Interviewer: A glycine in a helix leaves a patch without a side chain at this site on the DUF4242 domain-containing protein from a Chloroflexota bacterium.

The target is: MLGDTTPGFSTGLSTLPDSLARRSAHNGRSVSLFIVDRIIPGLTVQQLGIAQHAMVESARRLGGNGARIRYIRSTLIPAQSRCLCLFEADHRNLVRTVNETAQFPFSRIDEALELATPLTVTAT

The starting 66-residue minibinder is: ERMKRKGSSKDYDEFLKKFAKLLEKFAKKNGIPLDVEEYLKKLEKTGIEATFEISPDVLTIDFREI

Predicted complex (target, then binder):
């Protein structure tokens, strides 16, 4: 059992329960992060704005029905015709539903692990 | 470039014009048609404040609450 610098399966703490490695986040509200990756040649600003608005509204509607999902961020990389969208949600299918409802095509949806530090440094 | 609103309604109008110029320049450089007023109107209707980061090659729109 390693120390506090090894988060995950064990607490790394001497006498504390082993199940507490990420207890607060798991017990309070257990959501995952998802990155939606898409390549859309010829994407217009009108299409982007419509899709963003529709994704916010779809996530709100699902939330009103008890689902946990939130649209967090989009990054547009025109040289690659690429748009990356970040979501927080209980399940991949919620993210798929939001993107399909918004008619915003995608190549893949990848689950990501939540980092211990909420701050993400953008280096681009 | 990240931009913040400041001051009176006159200063806000100048902020919008400067930000709109940056978006238009980004769109022209990248060959993307952009109606800045329509785009900002769509984002406003979400009811969520957004921040923007613009470089010549990348645009990021973030809806995270602060």
């Amino acid at each position: 059992m390693l120390g506090d610098t090894t988060p995950g399966f064990s607490t790394g703490l001497s006498t504390l329960p082993d199940s507490l490695a990420r207890r607060s986040a798991h017990n309070g509200r257990s959501v995952s992060l998802f990155i939606v990756d898409r390549i859309i040649p010829g994407l217009t600003v009108q299409q982007l704005g419509i899709a963003q608005h529709a994704m916010v509204e779809s996530a709100r509607r699902l939330g009103g029905n008890g689902a946990r999902i939130r649209y967090i961020r989009s990054t547009l990389i025109p040289a690659q015709s690429r748009c990356l969208c970040l979501f927080e949600a209980d399940h991949r299918n919620l993210v798929r539903t939001v993107n399909e409802t918004a008619q915003f095509p995608f190549s893949r949806i990848d689950e990501a692990l939540e980092l211990a530090t909420p701050l993400t440094v953008t280096a681009t | 470039e990240r931009m913040k609103r400041k001051g009176s309604s006159k200063d806000y109008d100048e902020f919008l014009k400067k930000f709109a110029k940056l978006l238009e320049k980004f769109a022209k450089k990248n060959g993307i048609p952009l109606d800045v007023e329509e785009y900002l109107k769509k984002l406003e209707k979400t009811g969520i404040e957004a921040t923007f980061e613009i470089s010549p090659d990348v645009l990021t729109i973030d809806f995270r609450e602060i």

How should we read the trials?

Designer: Every structure and effect on binding is a computed, presumably reasonable guess, not a measurement. Each trial mutates the template, meaning the best binder so far.

Interviewer: Does the p.Ile61Val variant hold the target more tightly?

Designer: The prediction says yes, so it becomes the template. Either residue, in the binder's second strand, makes a backbone hydrogen bond with target Ser74. That unchanged contact doesn't explain the gain.

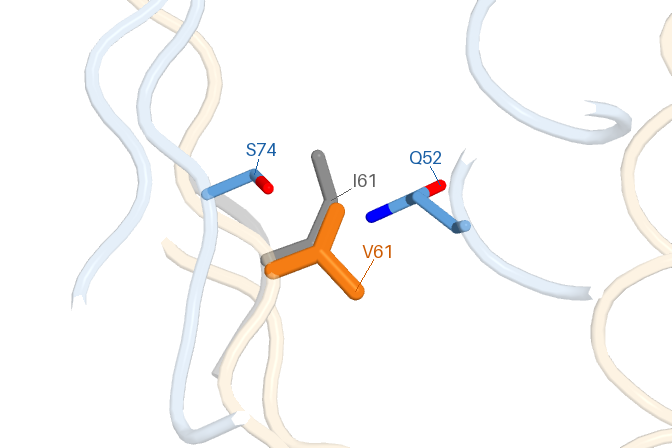
Binder p.Ile61Val, with the old side chain gray, the new one orange, and target Gln52 and Ser74 blue. These views use one predicted model apiece and draw its polar contacts as dashes; the description keeps to bonds found in a majority of the models.

Interviewer: After p.Pro33Thr/p.Tyr39Lys, does the binder attach better?

Designer: No, far less well, as modelled. In the template, loop residue Pro33 rests on target Thr44, while Tyr39, in the second helix, covers target Val45 and Gly49 and hydrogen-bonds to target Gln52. The variant cannot be placed reliably. Lysine may replace a flat ring poorly, but neither mutation is isolated.

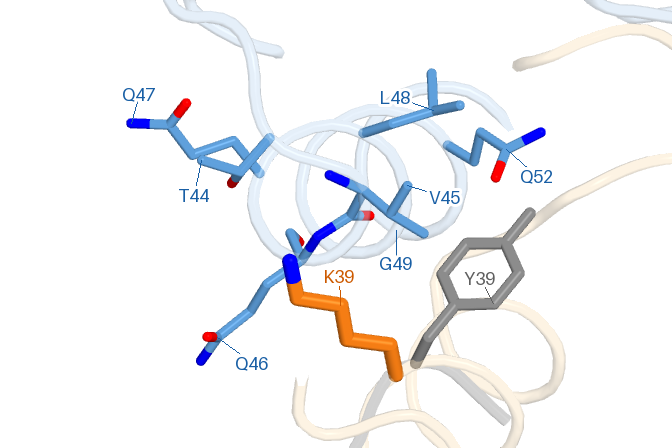
Binder p.Tyr39Lys, overlaid on the template's pose, with target Val45, Gly49 and Gln52.

Interviewer: Where does p.Tyr39Leu/p.Ile48Tyr/p.Leu59Val/p.Asp62Arg stand against the template?

Designer: Far behind in predicted binding, with no dependable pose. Besides removing the Tyr39 ring, it alters a loop contact with target Val56 and a strand residue paired with target Leu76. It also swaps the salt-bridge partner of target Arg73 for a like charge. Any of these could contribute.

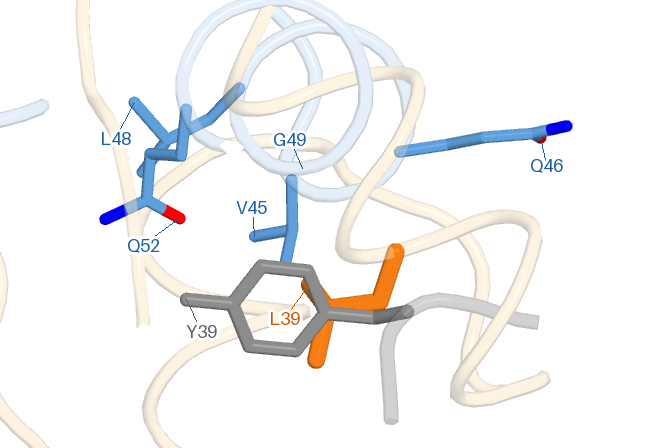
Binder p.Tyr39Leu, overlaid on the template's pose, with target Val45, Gly49 and Gln52.

Interviewer: Does p.Ile48Leu tighten the grip?

Designer: In the model, yes, and it is kept. Isoleucine in this loop touches target Val56 and Arg60; leucine touches only the valine. Its different branching may suit that hydrophobic spot better.

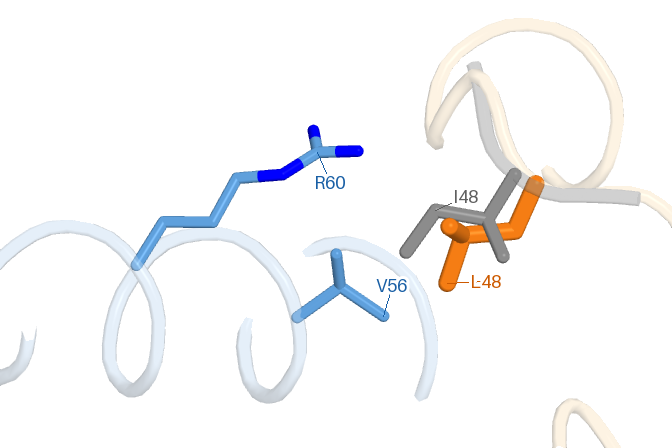
Binder p.Ile48Leu beside target Val56 and Arg60.

Interviewer: Is attachment better after p.Tyr39Phe/p.Asp62Thr?

Designer: No, it is predicted to weaken. Phenylalanine still covers target Val45 and Gly49 but lacks the hydroxyl that bonds to target Gln52. Threonine still touches target Arg73, without the salt bridge. Either loss might matter.

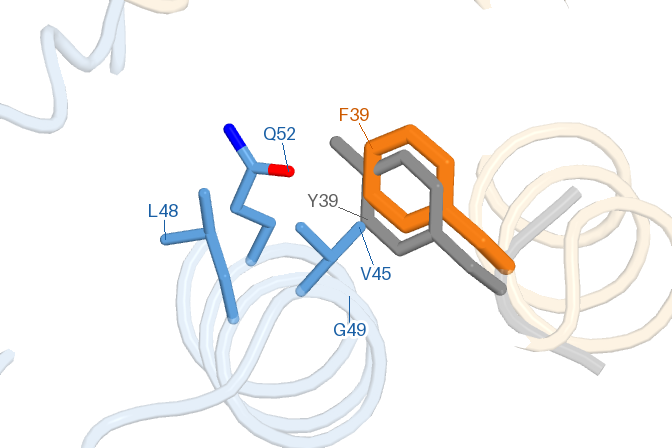
Binder p.Tyr39Phe with target Val45, Gly49 and Gln52.

Interviewer: Where does p.Lys42Tyr/p.Arg64Met stand?

Designer: About level in computed binding, so the template stays. On the second helix, tyrosine keeps lysine's contacts with target Gly49 and Ile50 and adds target His53, which binder Lys45 now reaches too. On the strand, methionine gives up arginine's contact with target Ile72 and salt bridge to target Glu114, but removes a like charge near target Arg73. These effects may cancel.

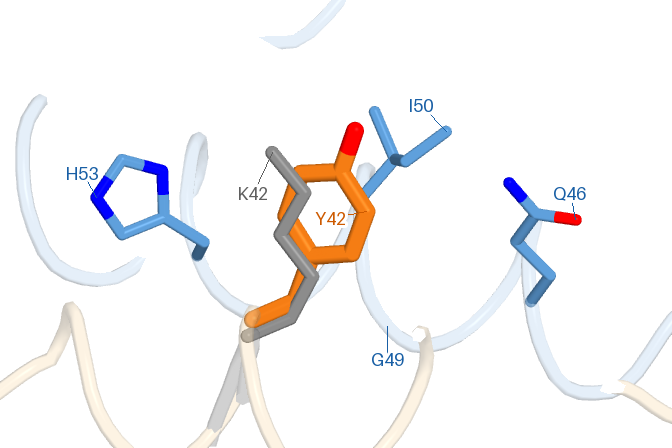
Binder p.Lys42Tyr with target Gly49, Ile50 and His53.

Interviewer: Does p.Asp13Ser/p.Pro33Glu/p.Thr60Ile/p.Asp62Thr hold on more tightly?

Designer: It is predicted to, and all four carry forward. Binder Ile60 trades a hydrogen bond to target Thr75 for packing against it, still touching target Arg73. Binder Thr62 hydrogen-bonds to that arginine in place of the salt bridge. Binder Glu33 only grazes target Thr44 and Val45, and position 13 has no steady contact either way. Isoleucine and threonine both suit strands, which may help, but no single mutation can take the credit.

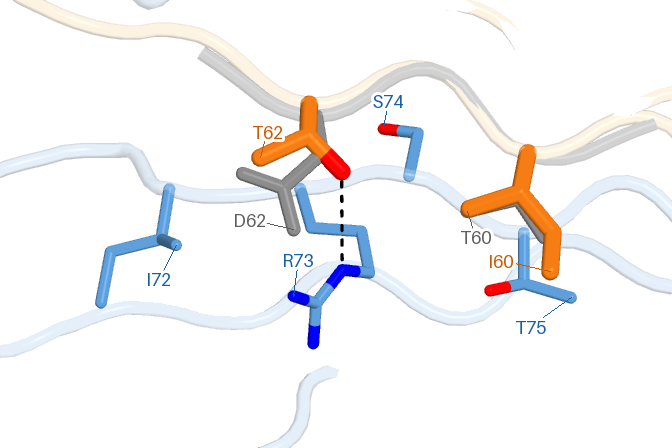
Binder p.Thr60Ile/p.Asp62Thr with target Arg73 and Thr75.

Interviewer: Does the binder attach better with p.Tyr39Phe alone?

Designer: No, far less well in the prediction. The ring keeps target Val45 but loses target Gly49 and the hydrogen bond to target Gln52. Only a hydroxyl is removed, which suggests that its bond matters and may help seat the ring.

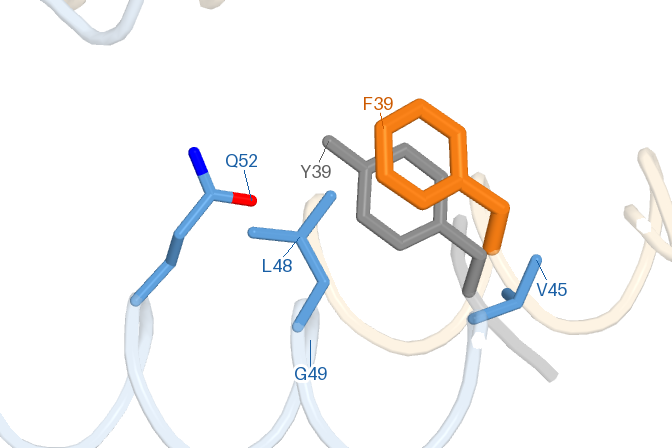
Binder p.Tyr39Phe beside target Val45, Leu48, Gly49 and Gln52.

Interviewer: How does p.Lys42Ile/p.Thr46Ala compare with the template?

Designer: Its modelled binding is far behind. Binder position 42 keeps target Gly49 but exchanges target His53 for Ile50. Alanine, a helical turn along, retains target His53 and the backbone bond to target Arg60 but loses target Val56. Binder Phe26 also leaves target Leu76, and binder Leu43 leaves target Gln52, so the helices may sit less snugly.

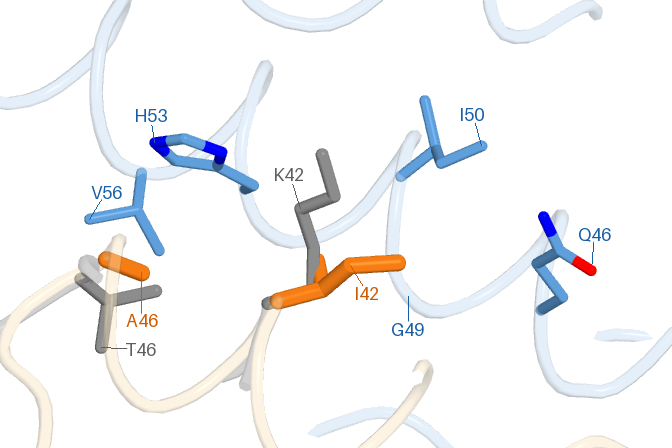
Binder p.Lys42Ile/p.Thr46Ala with target Gly49, Ile50, His53 and Val56.

Interviewer: Does p.Glu38Asp/p.Ala50Val grip more tightly?

Designer: As computed, yes, and it becomes the template. Binder position 38, in the second helix, goes from no steady contact to brushing target Gln46. Position 50, in the first strand, has none before or after. The contacts offer little explanation.

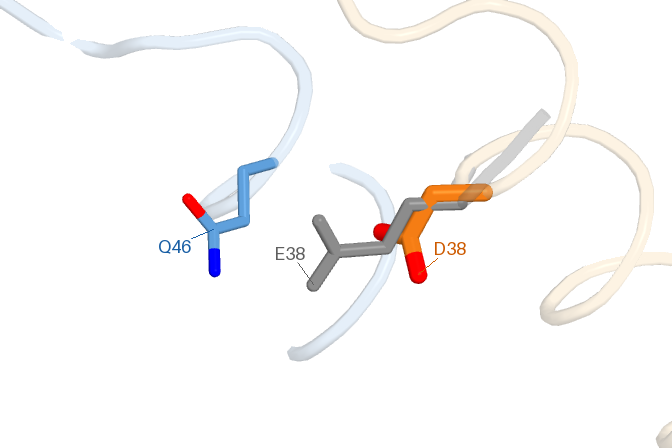
Binder p.Glu38Asp near target Gln46.

Interviewer: After p.Phe26Arg/p.Asn30Asp/p.Glu33Trp/p.Lys42Phe, is attachment better?

Designer: No, it is predicted to be much poorer, and the pose shifts. In the binder's first helix, Phe26 lies against target Leu76 and Pro78, and Asn30 against that proline. Their replacements make no lasting contact, nor does the tryptophan, and the binder's loop loses its packing on target Pro78 and Val45. Binder Phe42 keeps lysine's partners. Charges plausibly suit the nonpolar patch badly, though the mutations aren't separated.

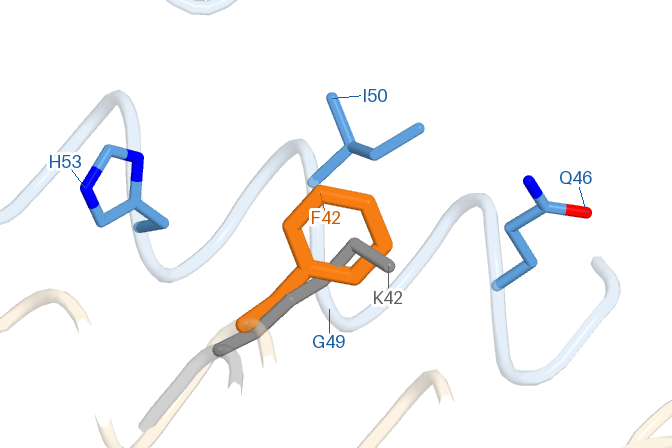
Binder p.Lys42Phe with target Gly49 and Ile50.

Interviewer: Where does p.Val58Tyr/p.Phe63Trp stand?

Designer: Behind the template in predicted binding. Position 58 only skims the target either way. Binder Phe63, on the second strand, rests against target Gln52 and Tyr71 and pairs its backbone with target Ile72. Tryptophan keeps all that and adds packing on target Val56 and Ile72, while binder Asp35 reaches target Gln46. But binder Leu43 and Leu59 lose their packing, so the larger ring may displace its neighbours.

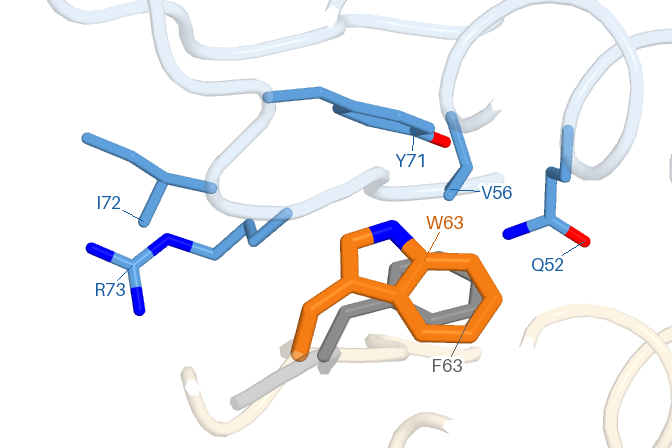
Binder p.Phe63Trp with target Gln52, Val56, Tyr71 and Ile72.

Interviewer: Does p.Tyr39Asn/p.Phe63Tyr hold the target more tightly?

Designer: Seemingly not; its modelled grip loosens greatly, and no reliable pose emerges. Both original rings contact target Gln52. Asparagine may be too short to reach it, and the added hydroxyl at position 63 may fit poorly.

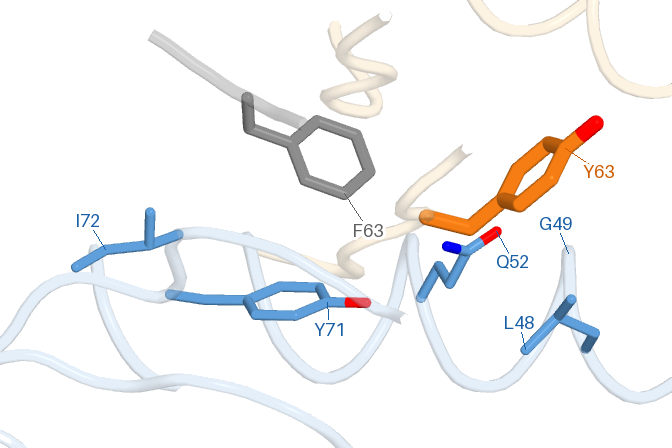
Binder p.Phe63Tyr, overlaid on the template's pose, with target Gln52, Tyr71 and Ile72.

Interviewer: Does p.Glu33Arg/p.Tyr39Lys/p.Thr46Tyr/p.Asp57Glu improve attachment?

Designer: No, predicted attachment falls sharply, leaving the placement uncertain. The template's loop residues Glu33 and Asp57 hardly meet the target. Likelier causes are losing binder Tyr39, or putting a large ring where threonine fits against target His53 and Val56.

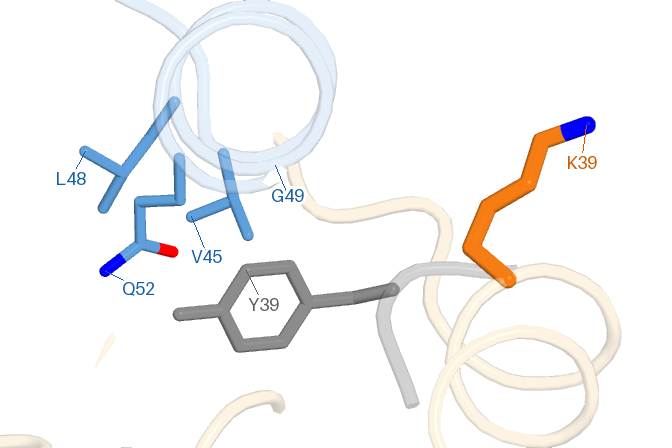
Binder p.Tyr39Lys, laid onto the template's pose, with target Val45, Leu48, Gly49 and Gln52.

Interviewer: Where does p.Tyr39Asn/p.Val61Asp stand?

Designer: Far behind in computed binding, without a trustworthy pose. It removes the ring over target Gly49 and puts a charge on the strand residue paired with target Ser74. Aspartate generally favors strands less than valine does, which may add to the cost.

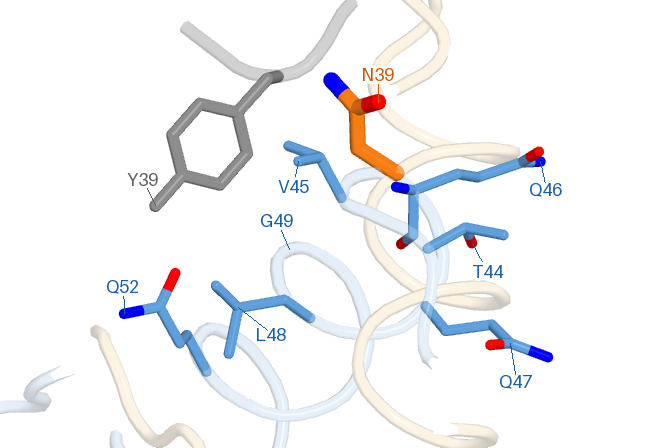
Binder p.Tyr39Asn, overlaid on the template's pose, with target Val45, Gly49 and Gln52.

Interviewer: Does p.Ile32Leu/p.Lys42Thr tighten the hold?

Designer: The model says yes, and both are kept. In the binder's loop, leucine retains target Pro78 and adds target Val45, to which binder Glu33 gains a backbone hydrogen bond. Threonine stays on target Gly49 but drops target Ile50. A better-seated loop is a plausible reason, though either mutation could contribute.

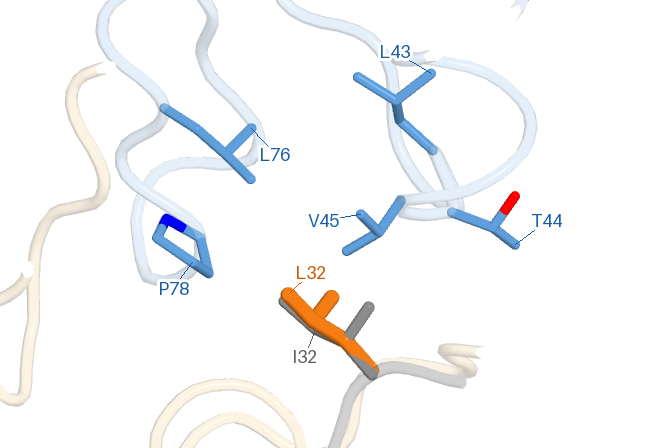
Binder p.Ile32Leu with target Val45 and Pro78.

Interviewer: After p.Phe63Pro, does the binder attach better?

Designer: No, far less well, as predicted. Proline has no backbone amide hydrogen, and the bond to target Ile72 disappears, as does contact with target Gln52. It touches target Val56 and Tyr71, and binder Thr62 gains packing on target Arg73, but binder Leu32, Leu43 and Thr46 all lose packing on the target helix. Losing both ring and strand pairing probably explains the drop.

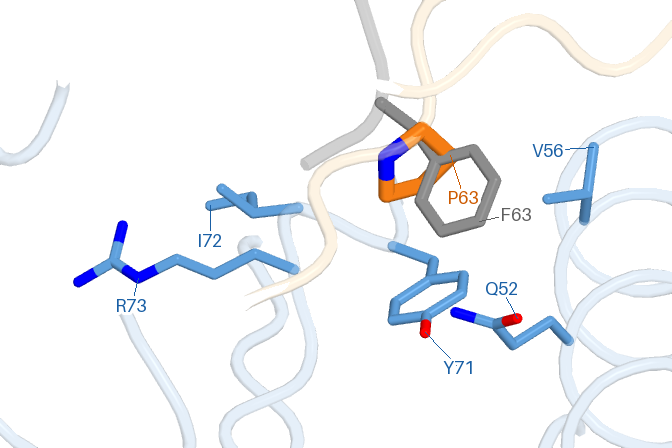
Binder p.Phe63Pro with target Gln52, Val56, Tyr71 and Ile72.

Interviewer: Which design is best overall?

Designer: The one carrying p.Asp13Ser/p.Ile32Leu/p.Pro33Glu/p.Glu38Asp/p.Lys42Thr/p.Ile48Leu/p.Ala50Val/p.Thr60Ile/p.Ile61Val/p.Asp62Thr. It is predicted to bind far better than the start, with a confidently modelled interface.

Its sequence is: ERMKRKGSSKDYSEFLKKFAKLLEKFAKKNGLELDVEDYLKTLEKTGLEVTFEISPDVLIVTFREI

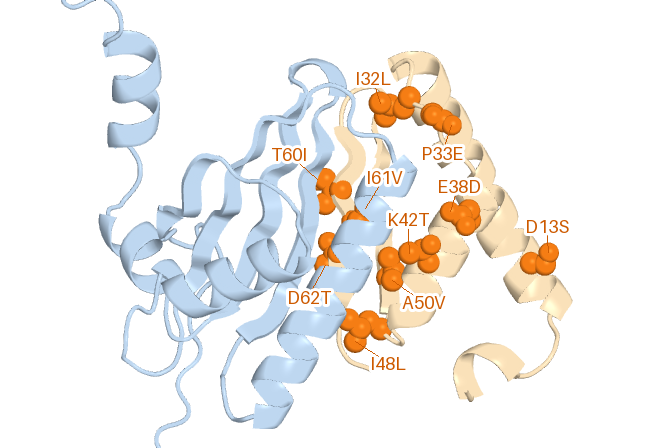
The final complex, with the target pale blue, the binder pale orange and side chains that differ from the start as orange spheres.

Interviewer: What does this target want from a binder?

Designer: The predictions favor tyrosine at binder position 39, its ring over target Val45 and Gly49 and its hydroxyl bonded to target Gln52. Every variant replacing it fares worse. They also favor a strand whose positions 59, 61 and 63 pair with target Leu76, Ser74 and Ile72, with valine at 61 and phenylalanine at 63. Binder Ile60 and Thr62 suit target Arg73, though they are supported only as part of a group.

Around that core, modest side chains do well: binder Leu48 and Thr46 against target Val56, and Leu32 between target Val45 and Pro78, with binder Phe26 and Asn30 also on that proline. Binder position 42 seems more tolerant.

Avoid proline at 63 and loss of the hydroxyl at 39. Less certainly, since the evidence comes from combined mutations, avoid larger rings at 63, big size changes at 46, charges at 26, 30 or 61, and a positive charge at 62 facing target Arg73.